Biochemist: The target is the S1 motif domain of polyribonucleotide nucleotidyltransferase from Wigglesworthia glossinidia brevipalpis: NKIYVAKITRISEFGIFACLINNKEGLIHVSKIPYKKFSDINNNFKIGQIISVKVIEIDRYGRIRLSFT

The starting binder is a nanobody: QVQLVESGGGLVQAGGSLRLSCAASGRTLSDYVVGWYRQAPGKQRELVAAINSVGRTAYGDFVKGRFTISRGNAKNTVYLQMNSLSVEDTAVYYCAAVEDYGEDIRRLLKRGELYWGQGTQVTVSS

In silico complex, binder last:
Amino acid sequence: NKIYVAKITRISEFGIFACLINNKEGLIHVSKIPYKKFSDINNNFKIGQIISVKVIEIDRYGRIRLSFT
Amino acid sequence: QVQLVESGGGLVQAGGSLRLSCAASGRTLSDYVVGWYRQAPGKQRELVAAINSVGRTAYGDFVKGRFTISRGNAKNTVYLQMNSLSVEDTAVYYCAAVEDYGEDIRRLLKRGELYWGQGTQVTVSS
């Protein structure tokens, strides 16, 4: 629920992967992204871009689910 | 923990159709890989079909176009439409799920620790 700063590391059909300052990577799943088309995601986000995120959940494997603020 | 409940099994004549449903209890499956497995008596459990969180699918070789996996309009339901059933399709069918973090479907299902439903019996009579 806290707001974190993250750096986009990968953009894929699954969504946006971003790395938090503690070197942990999280995923903003495509279902949580306001754009409906992958081309719109690629046009609006770039690898290396700094974004503000919220941590929604950490799954049983320690993988981090993120959302935009 | 996600809990999975299968429904739609039963007795059907050869050549017939059934639609199986898998629902998550109180949770969405929108960011899970969901698969259907089956196990006949004395056989190993085998993958029937799977769908990942972005809608890509995988099928067992024996399906040969007869079955279709899909997601329902509700985020918490996945279906298996089974057509052209034969006696060899008689088995307990299990729904399974694992969190999708952008891996290949088959690799994730093979390596992952899956959540399992209790199974639904499908019996195809000649």
């Amino acid at each position: 629920n806290k707001i974190y700063v993250a750096k986009i590391t990968r953009i894929s059909e699954f969504g946006i992967f971003a790395c938090l300052i503690n070197n942990k990577e999280g995923l903003i799943h495509v279902s949580k992204i306001p754009y409906k088309k992958f081309s719109d995601i690629n046009n609006n986000f770039k690898i290396g871009q700094i974004i503000s995120v919220k941590v929604i959940e950490i799954d049983r494997y320690g993988r981090i689910r993120l959302s935009f603020t | 923990q996600v809990q999975l409940v299968e429904s739609g099994g039963g007795l059907v004549q050869a050549g017939g159709s059934l639609r199986l449903s898998c629902a998550a209890s109180g949770r969405t499956l929108s960011d899970y890989v969901v698969g259907w497995y089956r196990q006949a008596p004395g056989k190993q459990r085998e993958l029937v079909a799977a769908i990942n969180s972005v809608g890509r699918t995988a099928y067992g070789d024996f399906v040969k176009g007869r079955f279709t996996i899909s997601r329902g309009n509700a985020k918490n339901t996945v279906y298996l439409q089974m057509n052209s059933l034969s006696v060899e399709d008689t088995a307990v069918y299990y729904c399974a799920a694992v969190e999708d973090y952008g891996e290949d479907i088959r690799r994730l299902l093979k390596r992952g620790e899956l959540y399992w439903g209790q199974g639904t019996q499908v019996t195809v009579s000649s």

Numbering each chain sequentially, how does it sit?

Structural biologist: Structures and binding verdicts alike are predictions from modelled interfaces, not measurements. In CDR1, D31 forms a salt bridge with target R65 and rests against target H29. In CDR2, S53 hydrogen-bonds to that histidine, V54 lies against target E13 and F14, and R56 pairs with the same E13. In CDR3, E99 pairs with target R60, while Y101 contacts target F17, G26, L27 and R63.

Biochemist: What do the binder edits D31I/E99K/R111K do?

Structural biologist: This mutant ranks lower, so the starting design stays. It removes the acids paired with target R65 and R60, but with no reliable pose, the cause is uncertain.

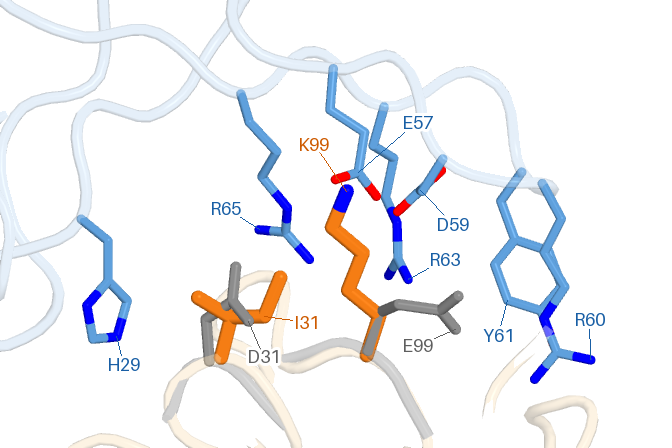
E99K and D31I overlaid on the earlier pose near target H29, R60 and R65, with old side chains gray, new ones orange and target residues blue. Only one of the repeated predictions is pictured each time, with dashes for its possible hydrogen bonds; a bond that most other predictions lack is treated as absent in the text.

Biochemist: And E99R/L108E/R111K?

Structural biologist: It scores far above the start and becomes the best design so far. Binder position 99 switches partners from target R60 to E57, despite lying near the like-charged target R65. Where leucine only grazed target R63, E108 makes a salt bridge. Binder position 111, previously unengaged, gains a backbone hydrogen bond to target R60 and lies against Y61 and R63. Binder Y101 also shifts, leaving target E25, F17 and L27 for D59 and I64. Better charge pairing probably helps, though this comparison cannot separate the edits.

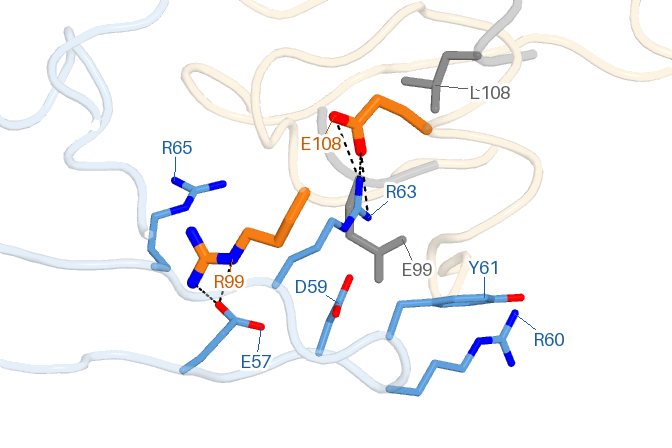
E99R and L108E near target E57, R60 and R63.

Biochemist: From there, what about N52V/K110I/K111W?

Structural biologist: Predicted binding is greatly reduced, and no dependable pose emerges. Binder N52 sat against target F14, and K110 only brushed the target. Tryptophan may be too bulky where binder K111 fitted beside target Y61 and R63.

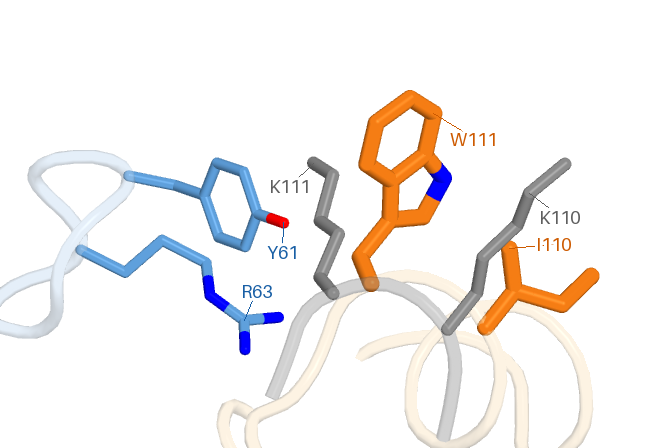
K111W and K110I near target Y61 and R63.

Biochemist: How does D31I/R99K fare?

Structural biologist: It ranks higher, and both edits carry forward. Binder I31 trades the salt bridge to target R65 for packing against it, still touching H29. Binder K99 keeps the bridge to target E57, while binder D100 loses its backbone hydrogen bond to target R65. This design differs from the first mutant only by L108E, so that glutamate makes the difference between them, plausibly by pairing with target R63.

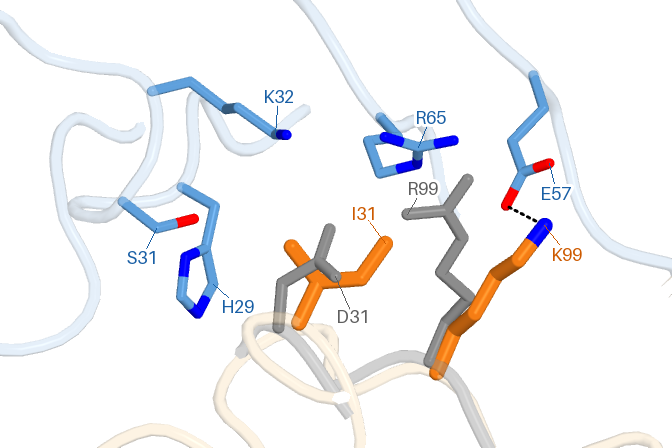
D31I and R99K near target H29, E57 and R65.

Biochemist: What happens with V33I/R56S/E108D/K110R?

Structural biologist: It comes out far behind in the prediction. Serine at binder position 56 loses the salt bridge to target E13, the likeliest cost. The shorter D108 still reaches target R63, binder position 33 stays out of contact, and R110 merely grazes target R60.

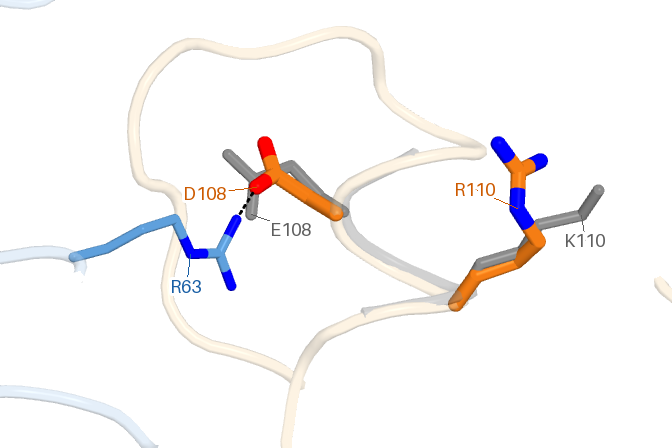
E108D and K110R with target R63.

Biochemist: And S30L/G102M?

Structural biologist: That pair is predicted to be very damaging, with no trustworthy placement. Both original residues made only glancing contact, S30 with target H29 and S31, and G102 with target F14 and L27. Larger side chains may not fit, or the loop may need glycine's flexibility.

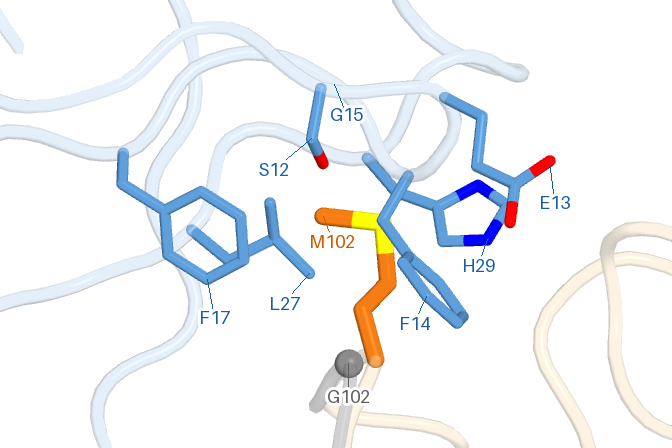
G102M overlaid on the earlier pose near target F14, F17 and L27.

Biochemist: What about S30D/V98A/R107E/K110R?

Structural biologist: Predicted binding is greatly improved, making this the best design so far. Binder D30 now rests against target S31 and forms a salt bridge with K32. Binder A98 and E107 make no lasting contact, and R110 only skims target R60 and Y61. The new charge pair is the most visible explanation, though the other edits may contribute.

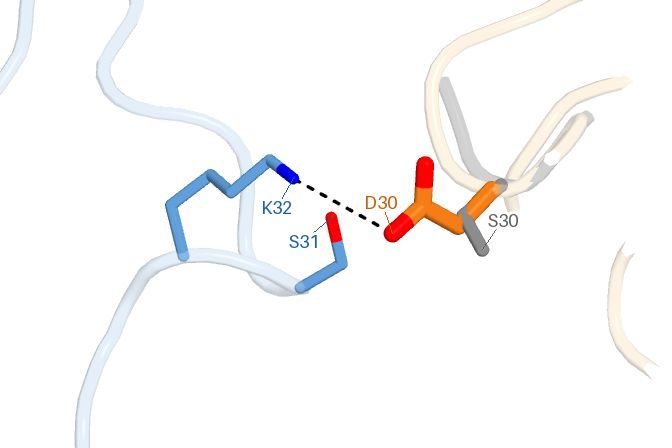
S30D beside target S31 and K32.

Biochemist: How does D30S/R56G/A98V compare with that?

Structural biologist: It scores far below. The salt bridges to target K32 and E13 both disappear, while binder position 98 stays out of contact. That suggests these pairs matter, without showing which matters more.

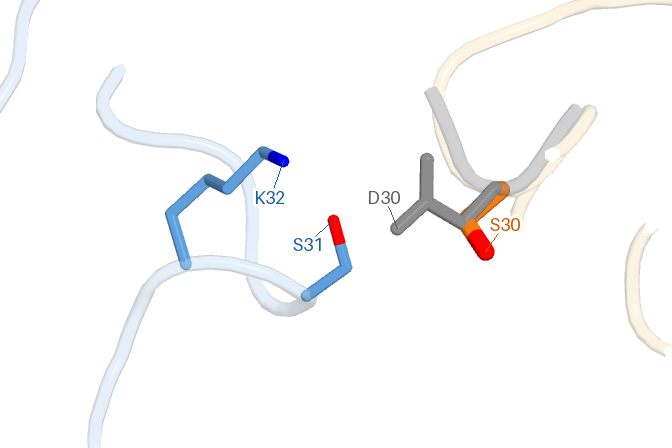
D30S beside target S31 and K32.

Biochemist: And N52I/R56K/E103Y?

Structural biologist: It ranks far lower and cannot be placed reliably. Binder E103 had a salt bridge with target R63, which neutral tyrosine cannot replace. Lysine keeps the charge facing target E13 but has less reach, and branched isoleucine may sit poorly against target F14.

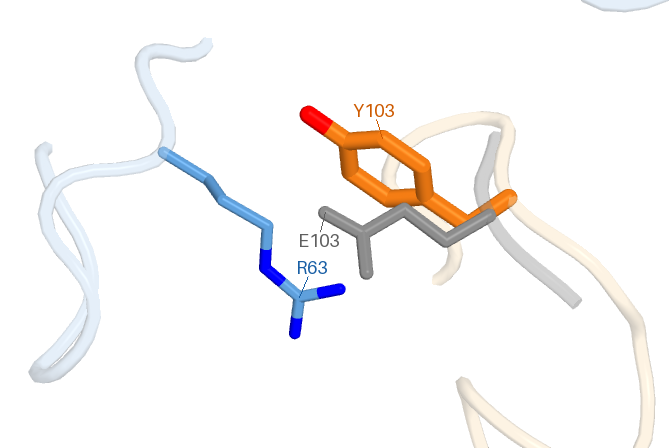
E103Y with target R63.

Biochemist: What does D30S/N52H/K99D/K111T give?

Structural biologist: Predicted binding is sharply reduced, and the pose is uncertain. All four original residues touched the target. Aspartate at 99 would put an acid where lysine paired with target E57, and serine removes the charge facing target K32. Either could hurt.

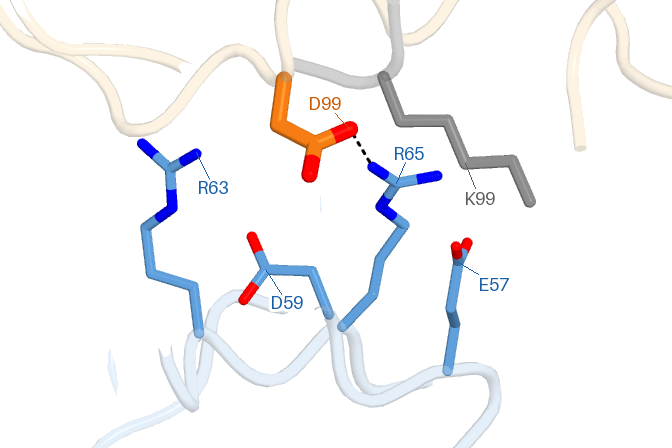
K99D near target E57, D59 and R65.

Biochemist: What about N52M/G102A/E108Y?

Structural biologist: This mutant falls far behind in the prediction, without a convincing pose. Losing binder E108's bridge to target R63 fits the earlier evidence for that acid, but the two edits near target F14 could also be responsible.

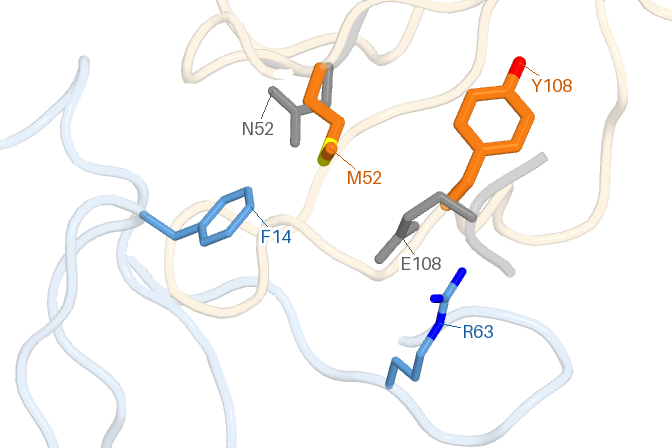
E108Y and N52M overlaid on the earlier pose with target R63 and F14.

Biochemist: And I31T/Y101I/G102A/G112V?

Structural biologist: It scores far below the best design so far. There, binder Y101 hydrogen-bonds to target E57 and nestles against D59, R63, I64 and R65. Isoleucine has neither the ring nor the hydroxyl. The edits also alter binder I31, which lay against target H29 and R65, and two glycines. No clear pose is available to apportion the loss.

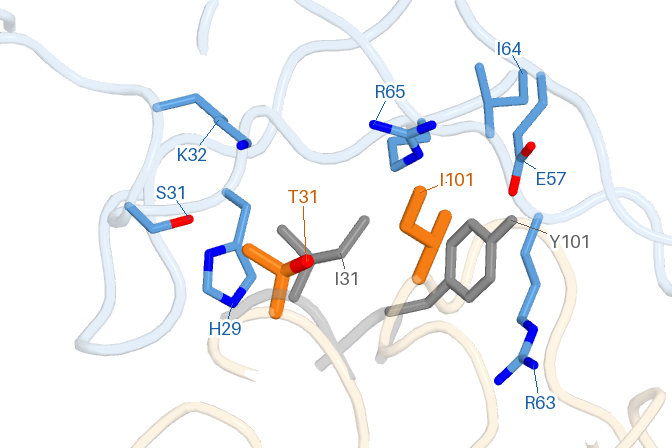
Y101I and I31T overlaid on the earlier pose near target H29, E57, I64 and R65.

Biochemist: How about Y101I/E103S?

Structural biologist: It is predicted to be highly damaging, again with no settled pose. The glycines remain this time, so losing the tyrosine's contacts, the acid's bridge to target R63, or both appears sufficient.

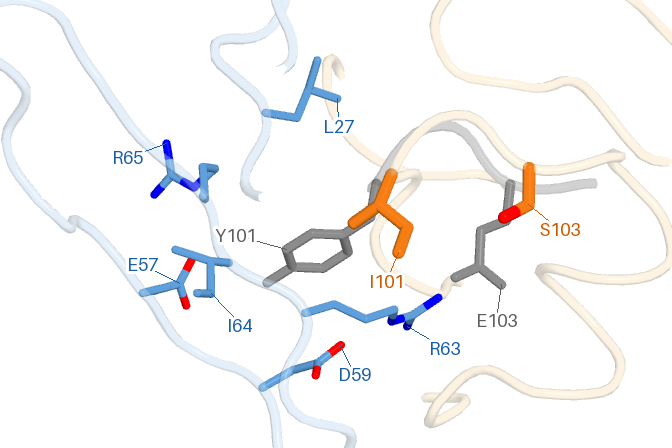
Y101I and E103S near target E57, D59, R63 and I64.

Biochemist: What does G102N/G112I do?

Structural biologist: It ranks much lower, with no reliable placement. Binder G102 lightly touched target F14, F17 and L27, and G112 made a backbone hydrogen bond to target R60. Glycine permits tight approaches and unusual backbone angles, which at least one site may need.

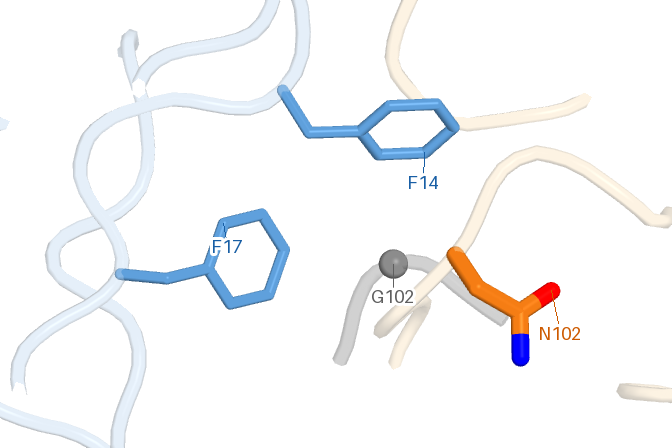
G102N near target F14 and F17.

Biochemist: And R56S/K99E/E108D/K111P?

Structural biologist: It comes out far behind in the prediction, and its pose is unresolved. The positive partners for target E13 and E57 are gone, and proline may distort the binder backbone that bonded to target R60.

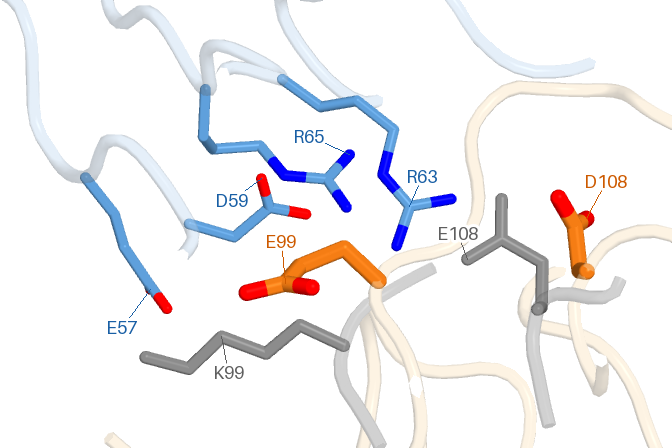
K99E and E108D near target E57, D59 and R63.

Biochemist: What about S53K/D100E/R110H?

Structural biologist: Predicted binding is much reduced, with no dependable pose. Binder S53 hydrogen-bonded to target H29 and binder D100 lay against target F14, so longer side chains may crowd those sites. Binder R110 had only slight contact. The contacts single out no cause.

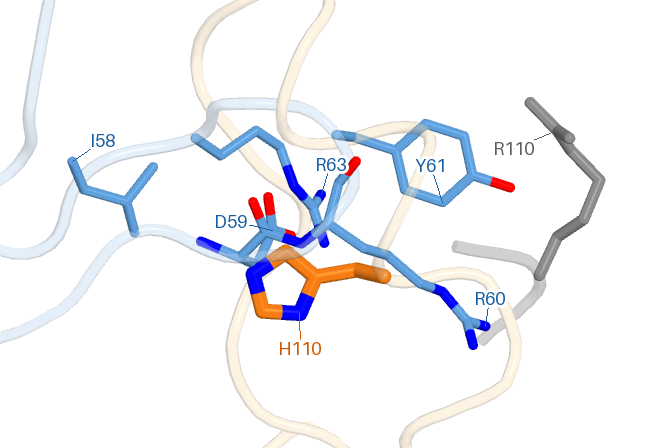
R110H overlaid on the earlier pose near target R60 and Y61.

Biochemist: Which design is best overall?

Structural biologist: The one carrying S30D/D31I/V98A/E99K/R107E/L108E/K110R/R111K, which ranks far above the start and has a confidently predicted interface: QVQLVESGGGLVQAGGSLRLSCAASGRTLDIYVVGWYRQAPGKQRELVAAINSVGRTAYGDFVKGRFTISRGNAKNTVYLQMNSLSVEDTAVYYCAAAKDYGEDIREELRKGELYWGQGTQVTVSS

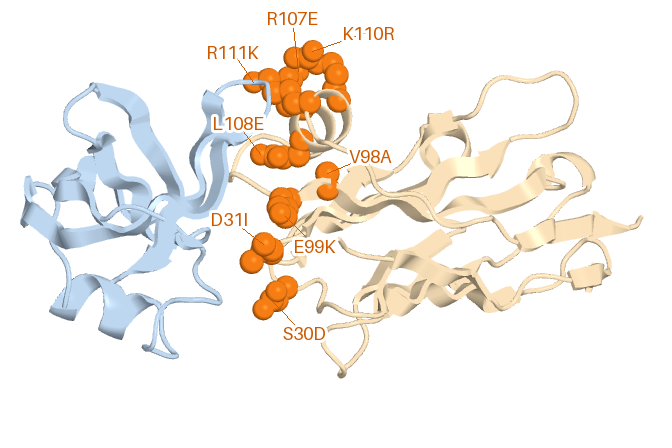
The final complex, with the target pale blue, the binder pale orange and side chains that differ from the start as orange spheres.

Biochemist: So what does this target want from a binder?

Structural biologist: The predictions favor charges matched site by site: binder acids at 103 and 108 for target R63, an acid at 30 for target K32, and positive side chains at 56 and 99 for target E13 and E57. The evidence is most direct for E108, since the rest comes from combined edits.

For packing, they favor binder Y101 against the target stretch from E57 to R65, I31 and a small S53 against target H29, N52, V54 and D100 around target F14, and K111 beside target Y61. They argue against removing or reversing the paired charges, replacing the binder's Y101, adding bulk at binder positions 52 and 53, or giving up its glycines at 102 and 112.